Mutations in a minibinder against a thioredoxin domain-containing protein

The starting design is a 66-residue helical minibinder that rests its second and third helices against the target, a thioredoxin domain-containing protein. All structures and outcomes here are computed, and none is measured.

Target sequence: MNKFLTLLFFSFVLTSCAQENQTAFKKEALKNEMVALNGSNIAFKNILKKYKGKTVVIDVWASWCSDCIKGMPKVKALQSQFPTTTFLFISMDKTSEAWQKGIQKYEITGEHYMATDGMKGVFGKAINLDWIPRYMVIDKKGKIALFKAIEADDIKLIETLNTLN

Starting binder sequence: DDDESESERERATRVAERALAAGLSSEEIERIFQRYLARARRNGREDDIEQVLAYFEEEVEEIKAQ

Here is the predicted structure of the unmutated complex.
Amino acid sequence: MNKFLTLLFFSFVLTSCAQENQTAFKKEALKNEMVALNGSNIAFKNILKKYKGKTVVIDVWASWCSDCIKGMPKVKALQSQFPTTTFLFISMDKTSEAWQKGIQKYEITGEHYMATDGMKGVFGKAINLDWIPRYMVIDKKGKIALFKAIEADDIKLIETLNTLN
Amino acid sequence: DDDESESERERATRVAERALAAGLSSEEIERIFQRYLARARRNGREDDIEQVLAYFEEEVEEIKAQ
Repeated sequence: MNKFLTLLFFSFVLTSCAQENQTAFKKEALKNEMVALNGSNIAFKNILKKYKGKTVVIDVWASWCSDCIKGMPKVKALQSQFPTTTFLFISMDKTSEAWQKGIQKYEITGEHYMATDGMKGVFGKAINLDWIPRYMVIDKKGKIALFKAIEADDIKLIETLNTLN
Repeated sequence: DDDESESERERATRVAERALAAGLSSEEIERIFQRYLARARRNGREDDIEQVLAYFEEEVEEIKAQ
């Protein structure tokens, strides 16, 4: 009985740790085309390349997302606390009109792109997206340092940013 | 926009009426709502009805656009 319970505990712990150690985006995410504010398409890998050498916070949001909007003051506080960090907003809106109206209405400052196929699209599936707002932290080499948070004041998010700056 | 004064019950009713008008059956409406409730639960947000309704509204708009 003790031997069997010990094996179950070890297996459970190891599985949890492995899931938290993902450091690379899947190829599907990297190849996914996104829309910039000027209407041009750009693959996610090339967006990441623009910000190599910078810590990046990815904020996956949508203009229709009430939690995203209610959380925006916390995002803005995070931007003030980490002024050298790039904030990369990836919208799950499906029209440029809704996306750009949302940016303007909520005064969202940062780098903006739209994944036009929404939460159920290629990018969303590749990052296991099931809830927004979704935060990720990308280190200066373009590796994933934090795979998932859903609050901008999540202690794991803050600790990750402190470690990387 | 007086969203701040609207109760969750009133919003849920309006969303359900909009879904019925879009051609969804009561069974389809319940299935979609339960799916987003399950997502909320998995993310520790089981009492976040406002967000669940936002997801549901967005899915109804997607169905209308097809």

Binder R39, A40, N43, R45, Q51 and Y55 gather around target W131, with Y55 also lying against target W64, M119 and I132. Nearby, binder E50, E59 and E62 form salt bridges with target K70, K120 and K94, respectively. Each candidate is made from and compared with the template, the best design so far.

1. How do D to L at position 3, D to S at 48 and Y to H at 55 look for binding? Unremarkable, with predicted binding about unchanged, so the template stays. Binder position 3 remains away from the interface. S48 replaces a like-charge approach to target D67 with a hydrogen bond. H55 preserves the tyrosine's packing and its hydrogen bond to the backbone of target I132.

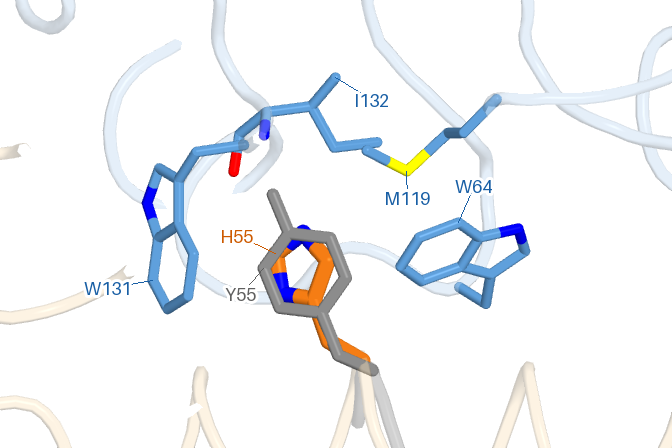
Y to H at 55 near target W64, M119, W131 and I132, with the old binder laid onto the new pose (old side chain gray, new orange, target residues blue). Dashes in these pictures mark polar contacts in a single prediction; the description keeps to bonds found in a majority of the models.

2. If the binder carried R to E at position 45 and Y to L at 55, would binding get stronger? No, it is predicted to weaken greatly. No reliable pose emerges, so explanations are inferences. Binder R45 pairs with target D67 and E151, which could repel a glutamate, and leucine lacks the tyrosine's ring and hydrogen-bonding group.

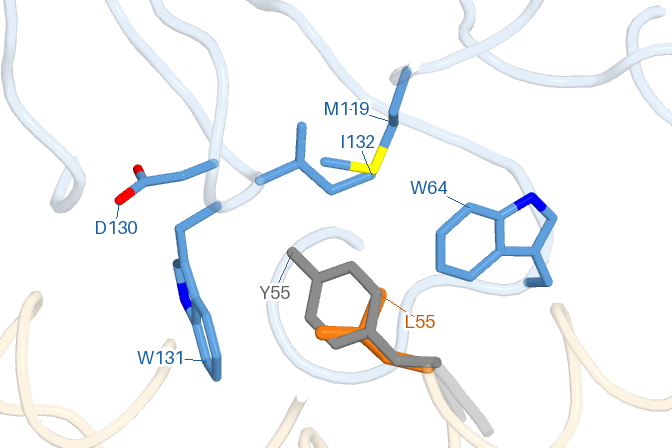
Y to L at 55, laid onto the earlier pose, near target W64, M119, W131 and I132.

3. Does the candidate with Q to H at position 51, Y to W at 55 and E to D at 62 bind more tightly than the template? No, predicted binding is essentially unchanged, and the template stands. The pose shifts. Binder H51 gives up hydrogen bonds to target S66, D67 and I132 but forms one to W131 and packs against W64. Binder W55 moves toward target K120, L129 and D130, while binder D62 pairs with target K125 instead of K94. Gains may offset losses.

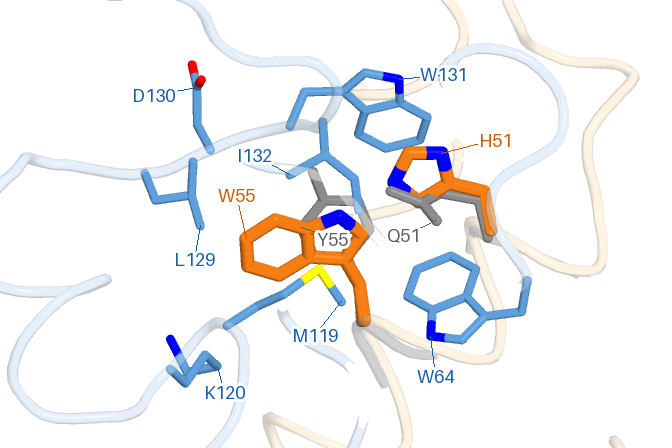
Y to W at 55 and Q to H at 51 near target W64, K120, W131 and I132, with the old binder laid onto the new pose.

4. Do N to R at position 43 and D to K at 48 make this a weaker binder? Yes, far weaker in the prediction, with no trustworthy pose. Binder N43 hydrogen-bonds to target D130 and K148, and a long, positive arginine may fit poorly there. Lysine at 48 might seem to suit target D67, but its own effect cannot be separated.

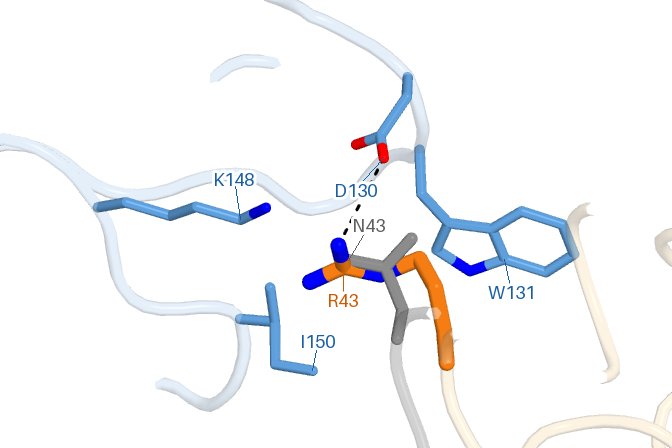
N to R at 43 near target D130, W131, K148 and I150.

5. Are R to K at position 45 and Y to H at 55 likely to hurt the interaction? No, they are predicted to help, and this candidate becomes the template. Binder K45, in the loop between the contacting helices, loses the salt bridge to target D67 but keeps the one to E151 and the packing on W131 and I150. H55 retains the tyrosine's contacts, and binder R35 no longer sits near the like charge of target K120. Neither mutation earns sole credit, particularly as H55 also appears in the neutral candidate 1.

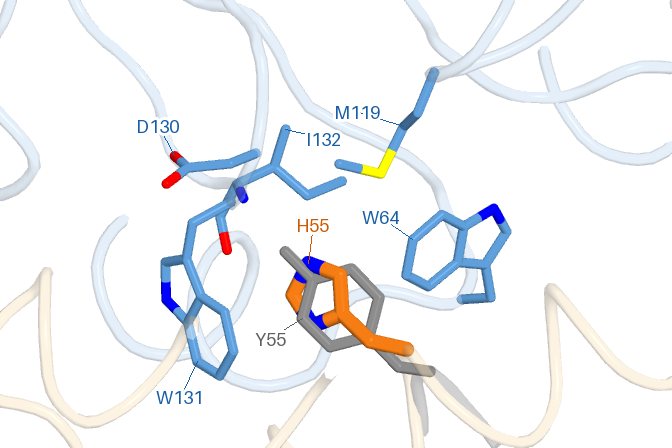
Y to H at 55 near target W64, M119, W131 and I132.

6. Is the candidate with A to F at position 40, K to N at 45 and Q to R at 51 an improvement? No, it is a large predicted step backward, without a dependable pose. Binder A40 and Q51 both touch target W131, so bulkier replacements may crowd it. Asparagine at 45 also cannot form a salt bridge with target E151.

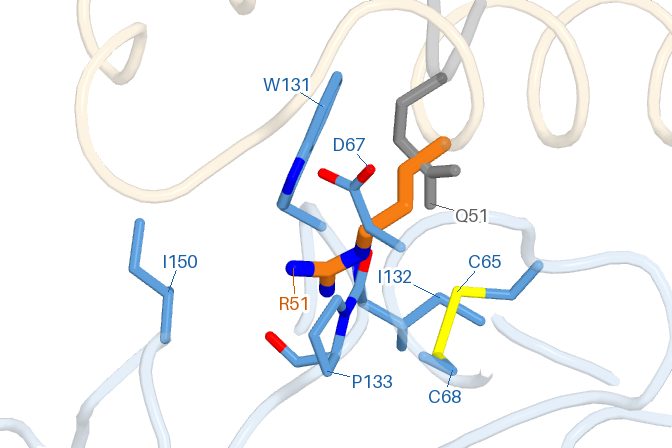
Q to R at 51, laid onto the earlier pose, near target D67, W131 and I132.

7. How do R to K at position 42, E to D at 59 and E to D at 62 look for binding? Poor; predicted binding deteriorates sharply. All charges are preserved, yet binder position 42 loses its salt bridge to target D130, 59 its bridge to K120, and 62 its bridges to K94 and K120. The pose shifts, and binder N43 loses its hydrogen bonds. The shorter side chains may lack the necessary reach.

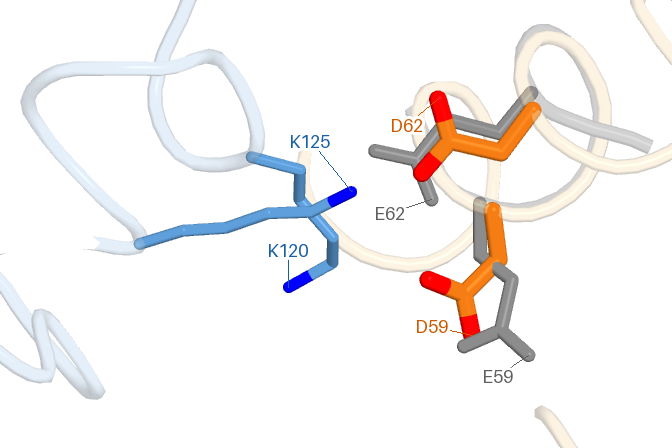
E to D at 62 and 59 near target K120 and K125, with the old binder laid onto the new pose.

8. If the binder carried D to M at position 1, would binding get stronger? No, it is predicted to weaken instead. Neither residue at the binder's N-terminus makes steady contact with the target, and binder E50 even gains a hydrogen bond to target S66. The contacts do not explain this result.

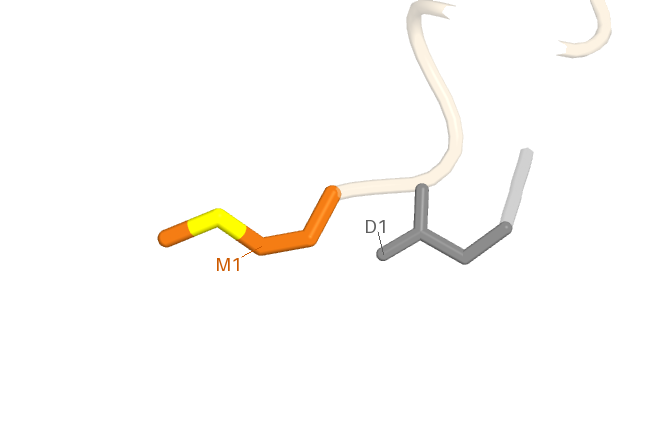
D to M at 1, with the old binder laid onto the new pose and no target residue close enough to draw.

9. Does the candidate with H to E at position 55 bind more tightly than the template? No; predicted binding is much weaker, and no convincing pose is found. This single mutation removes the ring lying against target W64, M119, W131 and I132. That largely nonpolar patch probably suits an aromatic side chain far better than a carboxylate, which is costly to bury.

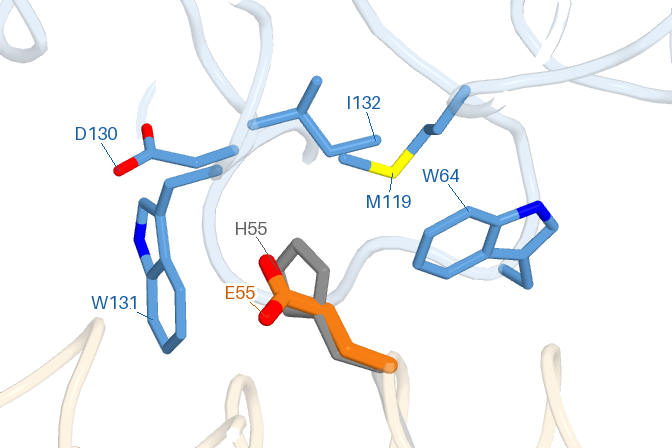
H to E at 55, laid onto the earlier pose, near target W64, M119, W131 and I132.

10. Do E to D at position 17, R to E at 41 and E to Q at 58 make this a weaker binder? No, a stronger one by prediction, and it becomes the template. Binder positions 17 and 41 have no lasting target contact before or after. Q58 still packs on target W64 but loses the glutamate's hydrogen bond to it, and binder K45 leaves target I150. These contacts offer no clear reason for the gain.

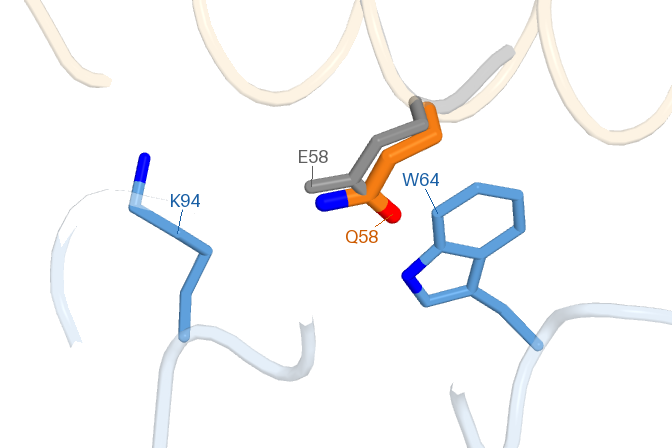
E to Q at 58 near target W64 and K94.

11. Are D to N at position 48 and E to D at 62 likely to hurt the interaction? Yes, the prediction is that they do. Locally both look reasonable: binder N48 hydrogen-bonds to target D67, relieving a like-charge pairing, and binder D62 still pairs with target K94. However, binder R39 and Q51 lose hydrogen bonds to the backbone of target D130 and I132, respectively, which may outweigh that.

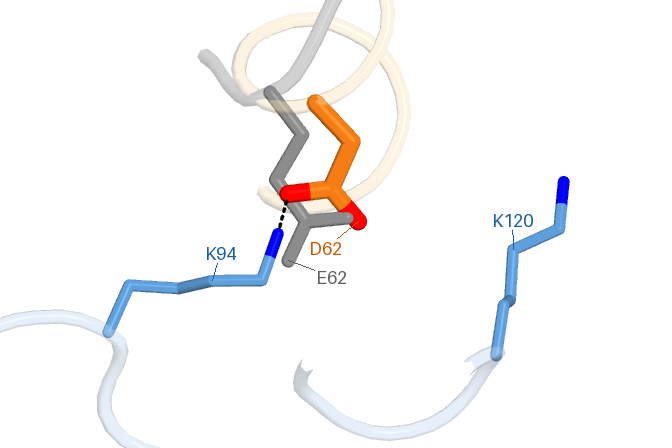
E to D at 62 near target K94 and K120.

12. Is the candidate with R to Y at position 42 and E to D at 62 an improvement? No, it is predicted to be much worse. Binder D62 keeps the salt bridge to target K94, but binder Y42 only grazes target D130 and K148, where arginine pairs with D130. Binder R39 also loses some of its hold on target D130 and W131. As in candidate 7, losing the R42 salt bridge is a plausible cause, though it is not isolated.

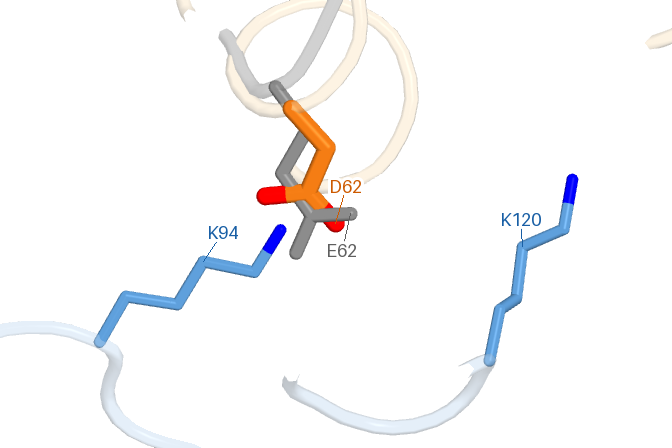
E to D at 62 near target K94 and K120.

13. How do D to Y at position 48 and Q to L at 58 look for binding? Very poor; predicted binding falls steeply, and the pose is uncertain. Tyrosine may be too bulky for the binder loop beside target D67, while leucine replaces the polar side chain resting on target W64. Either could be responsible.

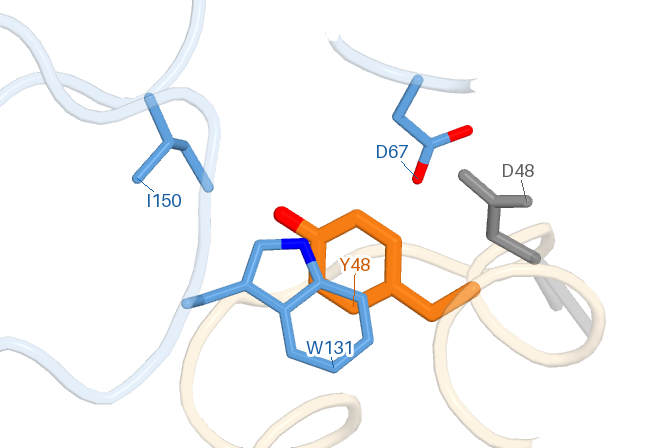
D to Y at 48 near target D67, W131 and I150.

14. If the binder carried R to I at position 39, A to G at 40 and Q to I at 51, would binding get stronger? No, it is expected to weaken considerably. Both isoleucines pack against the target, but the hydrogen bonds from binder position 39 to target D130, and from 51 to target S66, D67 and I132, disappear. Binder G40 hardly reaches target W131 and may loosen its helix. Nonpolar packing seems unable to make up these losses.

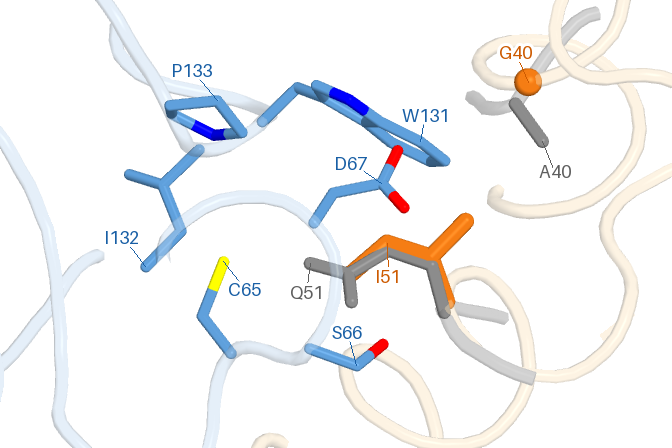
Q to I at 51 and A to G at 40 near target S66, D67, W131 and I132.

15. Does the candidate with Q to S at position 51 bind more tightly than the template? Yes, it is predicted to, and it becomes the template. Binder S51 loses the hydrogen bonds to target S66 and I132 but keeps the one to the D67 backbone and still packs on D67 and W131. Binder K45 gains packing on target D67 and I150, and binder D48 forms a salt bridge with target K70. A small polar residue may let the neighboring loop settle closer.

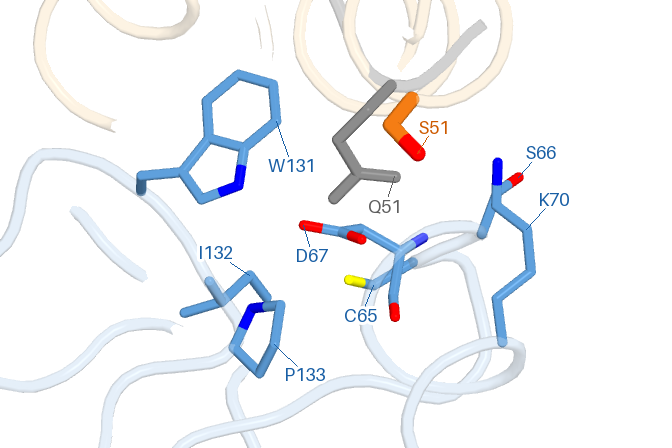
Q to S at 51 near target S66, D67, K70, W131 and I132.

16. Does R to L at position 39 make this a weaker binder? Yes, predicted binding is weaker, so the template stays. Leucine packs on target D130 as arginine does, but binder N43 loses its hydrogen bond to that residue and binder K45 leaves target I150. A positive side chain may suit this acidic spot better.

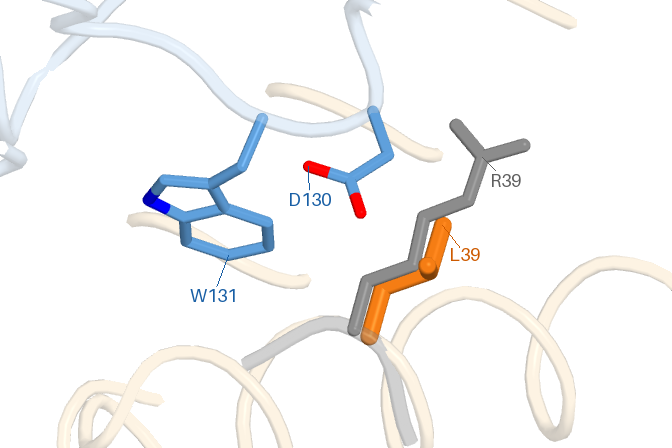
R to L at 39 near target D130 and W131.

The best design is candidate 15, with a confidently modelled interface and far better predicted binding than the start. It carries E to D at position 17, R to E at 41, R to K at 45, Q to S at 51, Y to H at 55 and E to Q at 58.

Final binder sequence: DDDESESERERATRVADRALAAGLSSEEIERIFQRYLARAERNGKEDDIESVLAHFEQEVEEIKAQ

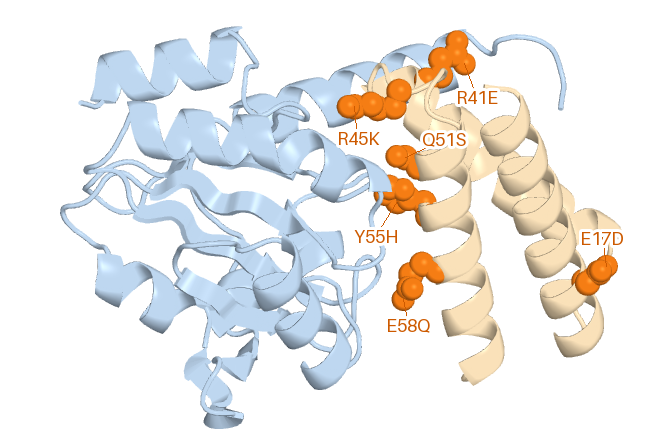
The final complex, with the target pale blue, the binder pale orange and side chains that differ from the start as orange spheres.

For this target, the predictions favor a binder that closely surrounds target W131. Single mutations give the clearest support: a ring rather than an acid at binder position 55, facing target W64, M119, W131 and I132; a small polar serine at 51, beside the target D67 backbone; and arginine rather than leucine at 39, against target D130.

Combined mutations suggest, less firmly, keeping alanine at binder position 40, arginine at 42 and asparagine at 43, along target D130, W131 and K148. They also favor a positive residue at 45 for target D67 and E151, and long glutamates at 59 and 62 for target K120 and K94. The predictions argue against added bulk at 40, 43 or 48, against trading hydrogen-bonding side chains for purely nonpolar ones, and against assuming that the same charge means the same contact. Even binder D48, despite neighboring the acidic target D67, appears worth keeping, since it ends up paired with target K70.